Changes to a minibinder against a PUA domain-containing protein

Target, from a PUA domain-containing protein: MDATERRQLATVADHQFGRGAGAALFPDDEEPEVRRTTSGRPSQIHVGPDAGGHDDLGRPAGERLVSYGDDGRFRLGLAGGRRLVESLPSPTGRIVVGDESEPFVREGKNVFAKFVRAVGSEIRPGDEVAVVHEEGRLLAVGRAELPASAIETFDTGMAVKVKSGNRG

Starting binder: SYEKLREKGVSIEDYREMVSYLMERLGRSRAEAIEFLESKTPKQLKGFFEYMLMEEGLSPEEIRRRVRRMR

Predicted starting complex, target first:
């Protein structure tokens, strides 16, 4: 990934997740493994020591940072969610839950609005978000299903459709 | 053991249901499921049970009825 492409992706990330997100996801001192479409557009970005390999099922090894869609939007991997949570101010880009939710969410079950303790005020339906414990640890990444105002107001409904649970 | 959960107001039926859910839906071993439940306060068990019932798709009225028993 060259410097021009890194800068373009970082700009998209800043627009999608907020100022600082691009630097958090794409630091200059890291060379991620980039998988591309036939047209050459980035499609999946992996990090870590095994990023270039495949597991026993033929799936990409390493940690998925993000996927990049033809709609110009990122979808979070757990590594991406972790970086955003560590770099952006709480509760930006995240939904905060407690002990009752943690075992479900880590196993990929969805987040109910009833159990949300805090939510980034900027969150709208369709946004990619992190799900974190009150103590700050990452539990999952997924898609918000309700806007922040509805999550704060309602005792019913799904707040997040979980895409990847952090099983540990 | 169930004894510790009984002291916290959990019926044997609800205990068995929670252990089964932890094992079958949340991927825990039996020992892990039991240790998880024994480590929880009554309030935490109530929250876990409510979440579990919501995940199983029970109506809000049935959930309230079932959760009330854990007082």
């Amino acid at each position: 990934m060259d410097a021009t492409e890194r800068r373009q992706l970082a700009t998209v990330a800043d627009h999608q997740f907020g100022r600082g997100a691009g630097a958090a996801l794409f630091p200059d001192d890291e060379e991620p493994e980039v998988r591309r479409t036939t047209s050459g557009r980035p499609s999946q970005i992996h990090v870590g020591p095994d990023a270039g390999g495949h597991d026993d099922l033929g799936r990409p090894a390493g940690e998925r940072l993000v996927s990049y869609g033809d709609d110009g939007r990122f979808r979070l991997g757990l590594a991406g969610g972790r970086r955003l949570v560590e770099s952006l101010p709480s509760p930006t880009g995240r939904i905060v839950v407690g002990d009752e939710s943690e075992p479900f969410v880590r196993e990929g079950k969805n987040v109910f609005a009833k159990f949300v303790r805090a939510v980034g005020s900027e969150i709208r339906p369709g946004d990619e978000v992190a799900v974190v414990h009150e103590e700050g640890r990452l539990l999952a990444v997924g898609r918000a299903e309700l806007p922040a105002s509805a999550i704060e107001t309602f005792d019913t409904g799904m707040a997040v459709k979980v895409k990847s649970g952090n099983r540990g | 053991s169930y004894e510790k959960l009984r002291e916290k107001g959990v019926s044997i039926e609800d205990y068995r249901e929670m252990v089964s859910y932890l094992m079958e839906r949340l991927g825990r071993s039996r020992a892990e499921a039991i240790e998880f439940l024994e480590s929880k306060t009554p309030k935490q068990l109530k929250g876990f049970f409510e979440y579990m019932l919501m995940e199983e798709g029970l109506s809000p009225e049935e959930i309230r009825r079932r959760v009330r028993r854990m007082r």

All structures and outcomes here are computed rather than measured, and real binding may differ.

Step 1. G27H changes a binder loop glycine that has no steady contact with the target. With this change, binding is expected to increase relative to the starting design. His27 only grazes target Glu107, but neighbouring binder Arg28 gains a salt bridge to that glutamate, while binder Tyr51 loses contact with target Glu100. The benefit may come from a less flexible loop that positions Arg28. G27H is carried forward.

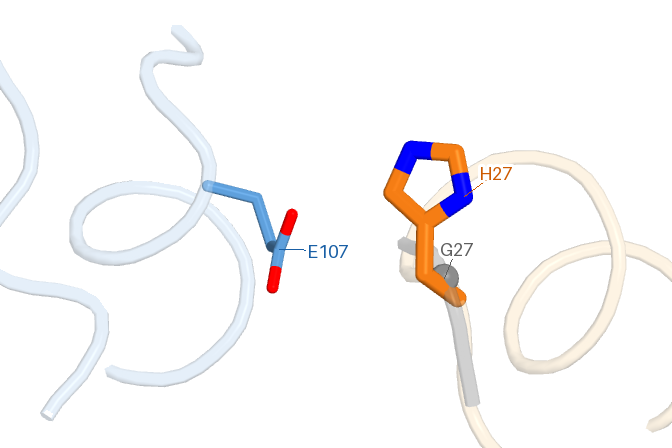
G27H and target Glu107, with the old side chain in gray, the new one in orange and target residues in blue. Here and below, any dashes link polar atoms that lie close in one sampled model; the text follows the consensus of the predictions, so the two can differ.

Step 2. L26Y+R28I+F48L changes Leu26 in helix 2, which lies against target Pro103, Phe104, Glu107 and Lys109; Arg28, which pairs with target Glu107; and Phe48 in helix 4, which rests on target Pro103 and Phe104. Affinity is estimated to be far lower than that of the best design so far. The binder cannot be placed reliably, so no single change can be blamed, and the set is dropped.

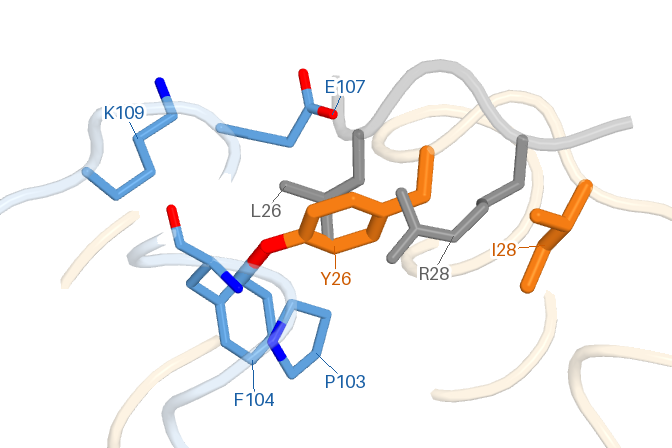
L26Y and R28I, with target Pro103, Phe104, Glu107 and Lys109.

Step 3. L26Y alone replaces the leucine that touches target Pro103, Phe104, Glu107 and Lys109. The binder's predicted hold on the target is much weaker. No dependable arrangement emerges, perhaps because the rigid tyrosine ring is too large for the space. This change would suffice to account for step 2, and Leu26 stays.

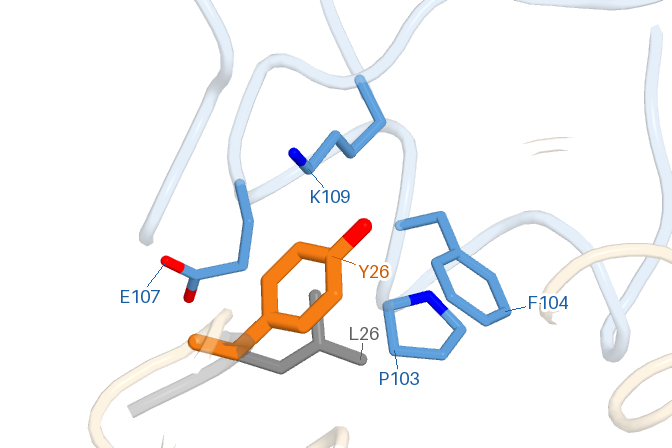
L26Y, with target Pro103, Phe104, Glu107 and Lys109.

Step 4. Y21Q+R25E+L26I alters helix 2, where Tyr21 touches target Phe104, Arg25 sits near the like charge of target Lys109, and Leu26 covers the patch around target Pro103 and Phe104. This form is predicted to perform far worse than the best design so far and is discarded. Its placement is uncertain. Glutamate could relieve the charge repulsion, but any benefit is probably outweighed by disturbed packing at binder positions 21 and 26.

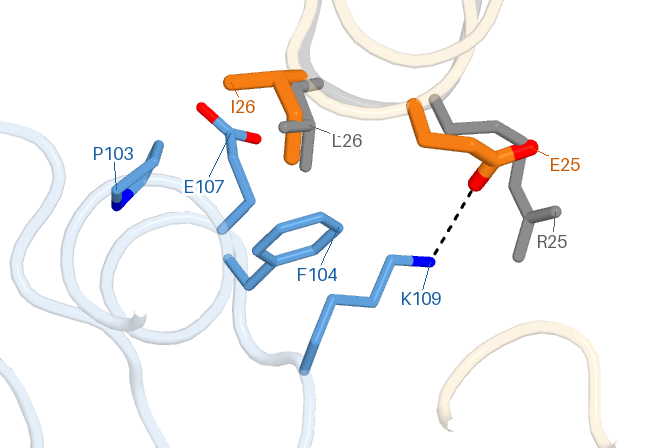
L26I and R25E, with target Pro103, Phe104, Glu107 and Lys109.

Step 5. R28Y+F36L+E55H changes Arg28, the partner of target Glu107; Phe36 in helix 3, which touches target Pro103; and Glu55 in helix 4, which meets target Lys109 and Phe112 and hydrogen-bonds to the target's Asn110 backbone. With these changes, modelled binding appears diminished. Tyr28 lacks the salt bridge and just brushes Pro103, Leu36 still touches Pro103, and His55 adds target Phe104 to the old contacts. Binder Tyr51 regains target Glu100. Losing Arg28 is a plausible cause, though it is not isolated here, and the set is dropped.

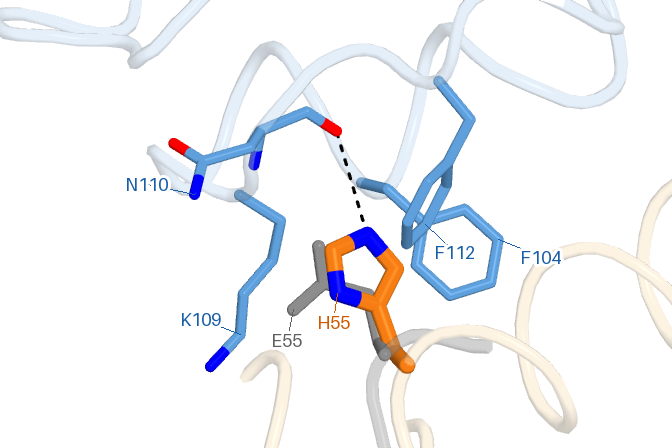
E55H, with target Phe104, Lys109, Asn110 and Phe112.

Step 6. R28V replaces only the loop arginine that pairs with target Glu107. Binding is expected to decrease relative to the best design so far. Val28 makes no lasting target contact, although binder Tyr51 again reaches target Glu100. A short, nonpolar side chain probably suits this spot beside an acidic residue less well, so Arg28 stays.

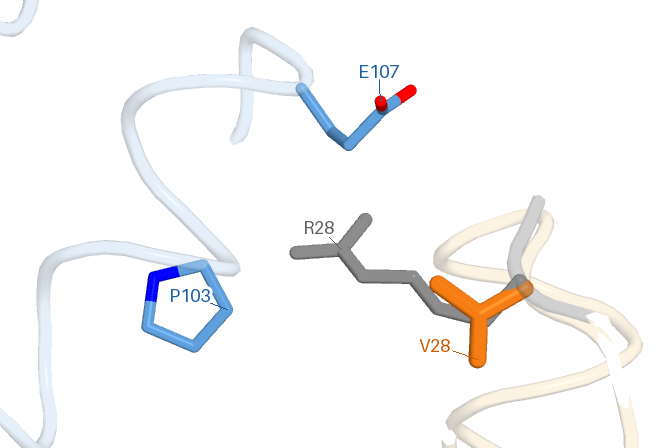
R28V, with target Pro103 and Glu107.

Step 7. L26M puts a flexible hydrophobic chain where leucine meets target Pro103, Phe104, Glu107 and Lys109. Estimated affinity is close to that of the best design so far, and the change is not adopted. Met26 keeps only Phe104 and Glu107, which may be enough packing. Binder Arg28 also loses its salt bridge, suggesting that this pairing is not essential.

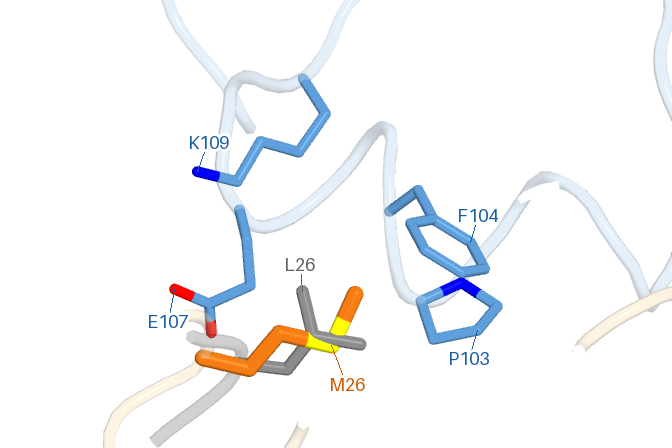
L26M, with target Pro103, Phe104, Glu107 and Lys109.

Step 8. R28I swaps the loop's partner for target Glu107 for a branched hydrophobic residue. The binder's computed hold is much weaker, and Arg28 is retained. No reliable placement is found. Isoleucine and valine both branch next to the backbone and may strain the loop, but contacts do not explain why isoleucine costs more.

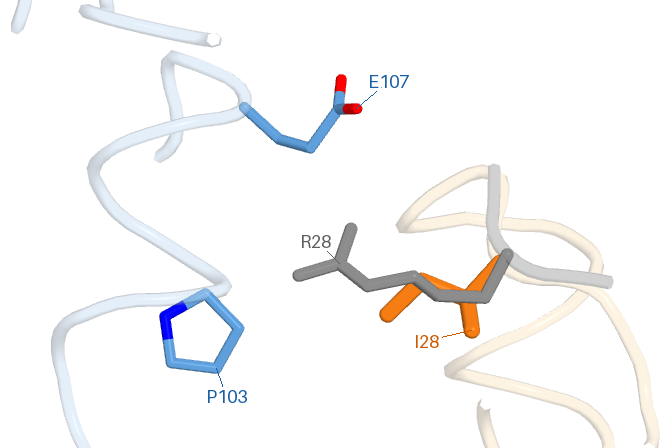
R28I, with target Pro103 and Glu107.

Step 9. E55Q removes the charge from a helix 4 residue that touches target Lys109, Phe112 and the Asn110 backbone. This form is predicted to perform on a par with the best design so far and is not kept. Gln55 retains Phe112 and the backbone hydrogen bond while trading Lys109 for target Phe104, and binder Tyr51 regains target Glu100. A negative charge seems unnecessary here.

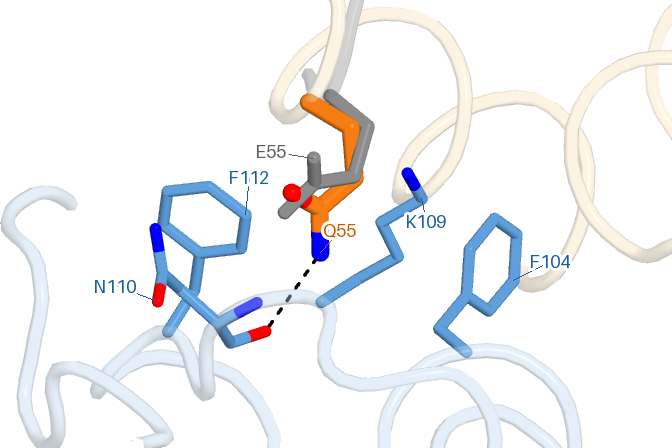
E55Q, with target Phe104, Lys109, Asn110 and Phe112.

Step 10. L26E+E50D+Y51I changes Leu26, on the patch around target Pro103 and Phe104, and two helix 4 residues. Glu50 forms a salt bridge with target Lys114 and touches target Phe115, while Tyr51 lies against target Ser101, Phe104, Phe112 and Phe115 and hydrogen-bonds to the target's Asn110 backbone. Predicted binding appears greatly diminished, and the set is dropped. The complex is too uncertain to interpret, though an acid at position 26 plausibly suits neither the hydrophobic patch nor target Glu107.

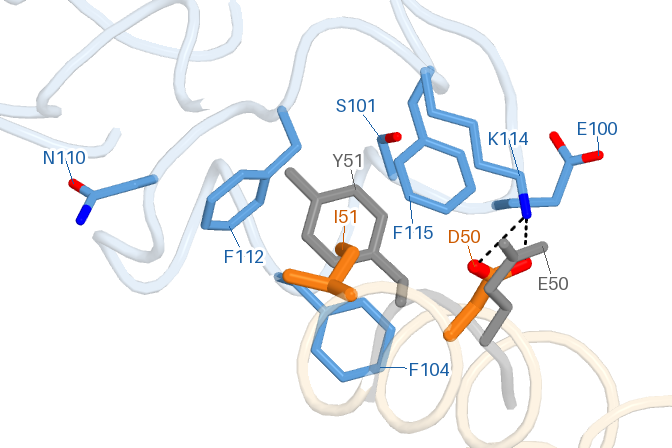
Y51I and E50D, with target Glu100, Ser101, Phe104, Asn110, Phe112, Lys114 and Phe115.

Step 11. Q44T shortens a helix 4 residue that hydrogen-bonds to target Asp99. Binding is expected to increase greatly relative to the best design so far. Thr44 nestles against target Asp99 and Glu100. Elsewhere on the binder, Lys40 gains a salt bridge to target Asp99, His27 hydrogen-bonds to target Glu107, and Glu55 reaches target Phe104. The smaller side chain may let the whole surface settle closer. Q44T is carried forward.

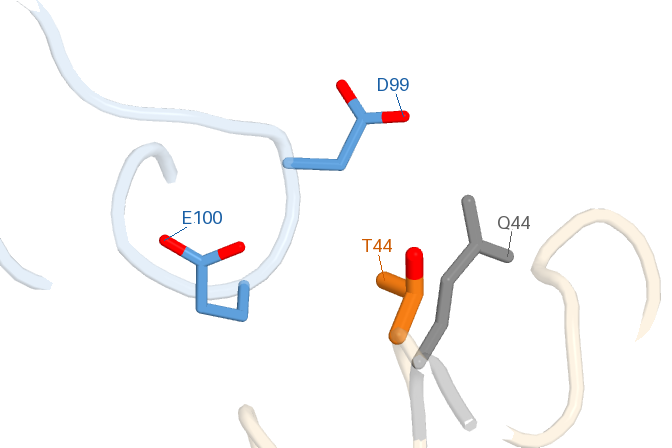
Q44T, with target Asp99 and Glu100.

Step 12. F36W+Y51I+E55H changes Phe36, on target Pro103; Tyr51, on target Ser101, Phe104, Phe112, Phe115 and the Asn110 backbone; and Glu55, on target Phe104, Lys109 and Phe112. Affinity is estimated to be higher than that of the best design so far. Trp36 and His55 keep the same partners, while Ile51 gives up the backbone hydrogen bond, keeps the packing and adds target Glu100. Binder Arg28 loses its salt bridge. A better hydrophobic fit may be responsible, but no one change can be credited. All three are carried forward, including two that were in the discarded sets of steps 5 and 10.

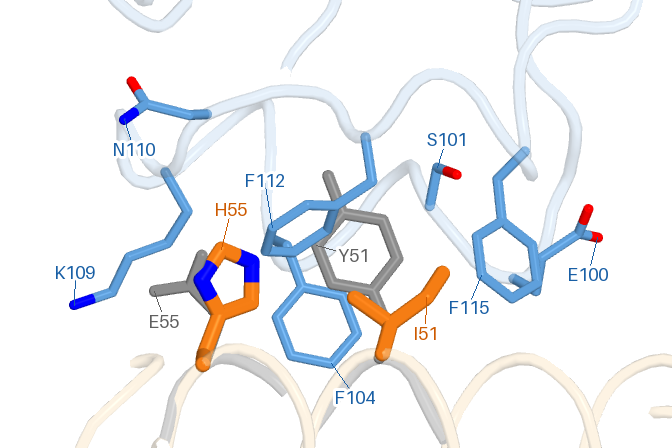
Y51I and E55H, with target Glu100, Ser101, Phe104, Lys109, Asn110, Phe112 and Phe115.

Step 13. H55Y enlarges the helix 4 ring that touches target Phe104, Lys109 and Phe112. The binder's predicted hold is much weaker, so His55 stays. Tyr55 loses Lys109 and the binder shifts, with its Glu50 no longer packed against target Lys114 nor its Ile51 against target Phe112. Tyrosine may be too bulky to fit without displacing the helix.

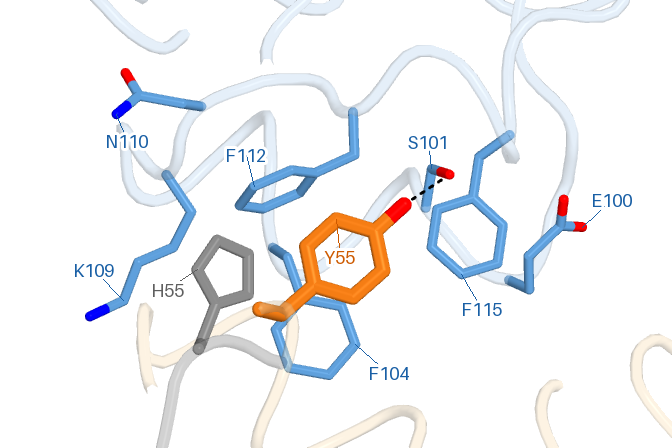
H55Y, with target Glu100, Ser101, Phe104, Lys109, Asn110, Phe112 and Phe115.

Step 14. F48L replaces the helix 4 ring that rests on target Pro103 and Phe104. This form is predicted to perform worse than the best design so far and is dropped. Leu48 reaches only Phe104, although binder Leu26 regains target Lys109. The broad aromatic ring probably spans the proline and phenylalanine in a way that leucine cannot.

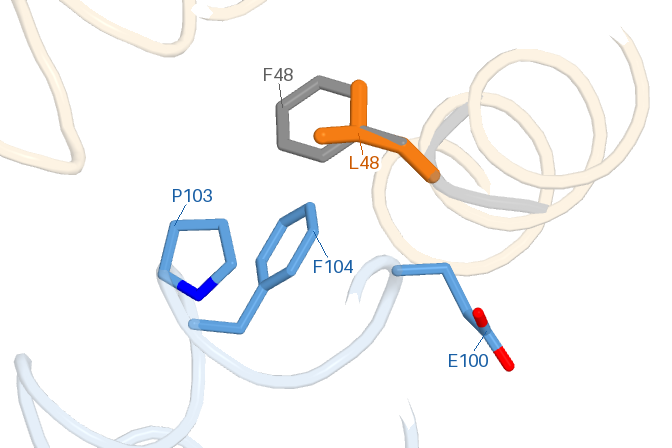
F48L, with target Glu100, Pro103 and Phe104.

Step 15. Y21I+L26A+F48I shrinks three binder residues around target Phe104; Leu26 and Phe48 also touch target Pro103, and Leu26 reaches target Glu107. Modelled binding appears sharply diminished, and the set is discarded. Ile21 only skims Phe104, Ala26 hardly reaches Pro103 and Glu107, and Ile48 meets target Glu100 instead. Binder Thr44 loses its packing, and binder Ile51 loses target Phe112. Together, the smaller side chains probably hollow out the hydrophobic cluster that seats the binder.

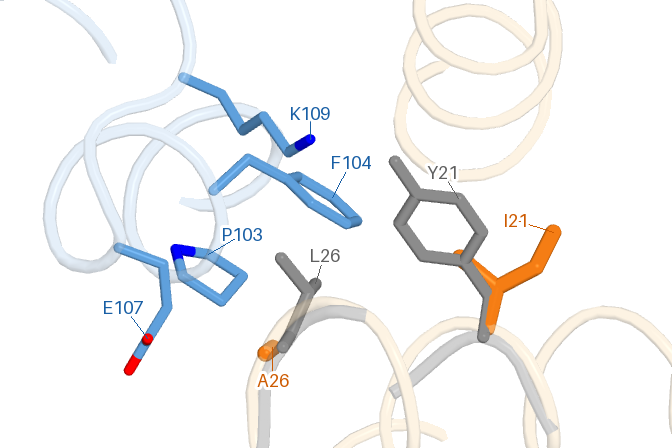
L26A and Y21I, with target Pro103, Phe104, Glu107 and Lys109.

Step 16. H55N puts a small amide where histidine touches target Phe104, Lys109 and Phe112. Binding is expected to stay level with the best design so far, which keeps His55. Asn55 touches only Phe112, and binder Ile51 loses that same residue. Position 55 seems to tolerate reduced contact better than added bulk.

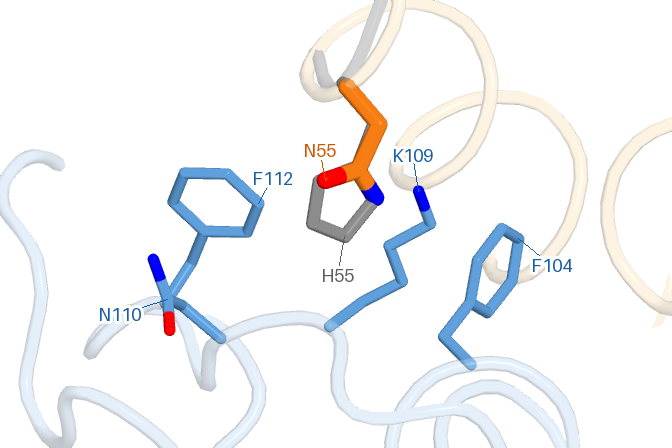
H55N, with target Phe104, Lys109, Asn110 and Phe112.

Step 17. F48W+E50A+I51R alters helix 4, where Phe48 covers target Pro103 and Phe104, Glu50 meets target Lys114 and Phe115, and Ile51 touches target Glu100, Ser101, Phe104, Phe112 and Phe115. Estimated affinity is far lower than that of the best design so far, and the set is dropped. No trustworthy complex results. Crowding at position 48, the missing salt bridge at 50 and a buried charge at 51 are all possible causes.

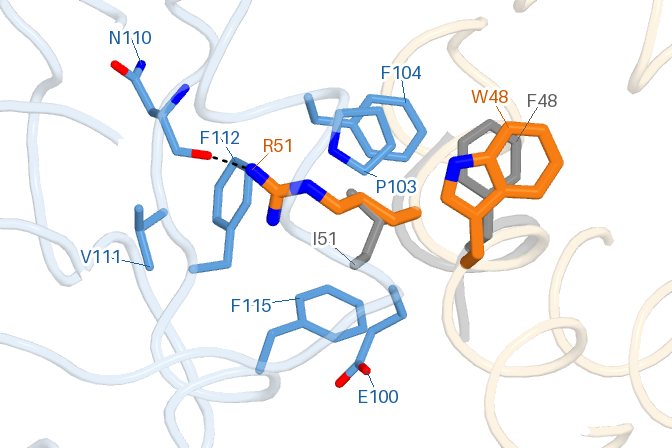
I51R and F48W, with target Glu100, Pro103, Phe104, Asn110, Val111, Phe112 and Phe115.

Step 18. I51Q places a neutral polar side chain where isoleucine touches target Glu100, Ser101, Phe104, Phe112 and Phe115. The binder's computed hold is essentially unchanged, and Ile51 stays. Gln51 hydrogen-bonds to Ser101 and the Glu100 backbone and still lies against Phe104 and Phe115, while binder Met54 gains target Phe115. These contacts may offset the loss of packing against Phe112.

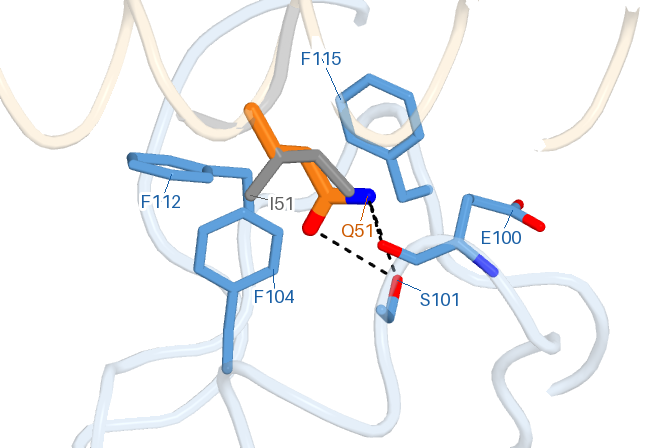
I51Q, with target Glu100, Ser101, Phe104, Phe112 and Phe115.

Step 19. H27G returns the loop histidine, now resting on target Glu107, to glycine. Predicted binding appears unaffected, and His27 is retained. Gly27 has no steady target contact. The changes adopted since step 1 may have made the histidine's contribution redundant.

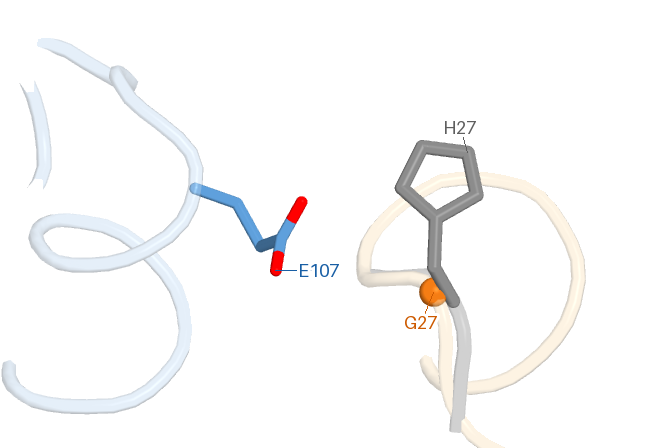
H27G, with target Glu107.

The best design overall comes from step 12. It carries G27H+F36W+Q44T+Y51I+E55H, has a confidently modelled interface and is predicted to bind far better than the start.

Final binder: SYEKLREKGVSIEDYREMVSYLMERLHRSRAEAIEWLESKTPKTLKGFFEIMLMHEGLSPEEIRRRVRRMR

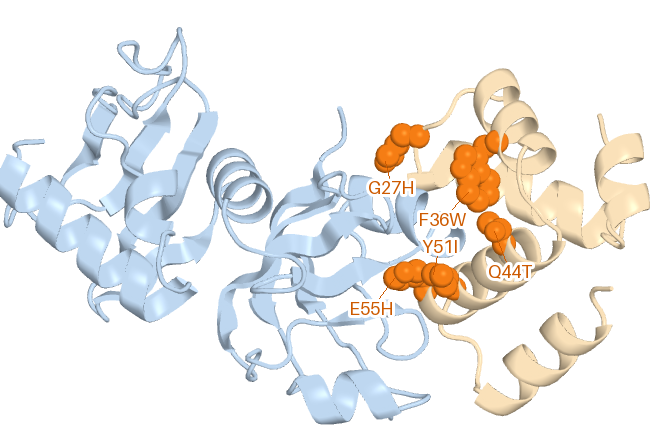
The whole final complex, with the target in pale blue, the binder in pale orange and side chains that differ from the start as orange spheres.

The predictions favor a close-fitting hydrophobic cluster around target Pro103 and Phe104, formed by binder Tyr21, Leu26, Trp36, Phe48 and Met52. Position 26 suits leucine or methionine, and position 48 prefers phenylalanine to leucine. Beside target Asp99 and Glu100, a compact threonine at binder position 44 gives the clearest predicted gain, accompanied by a salt bridge from binder Lys40.

Further along helix 4, binder Glu50 pairs with target Lys114 and binder Met54 touches target Phe112, though neither is tested alone. Position 51 accepts isoleucine or glutamine against the target's aromatic surface, and position 55 accepts modestly sized polar residues. In the loop, arginine is favored at 28 even though its salt bridge comes and goes, while histidine at 27 helps early and is dispensable later.

The predictions argue against tyrosine at binder positions 26 or 55, valine or isoleucine at 28, and shrinking several of the side chains around target Phe104 at once.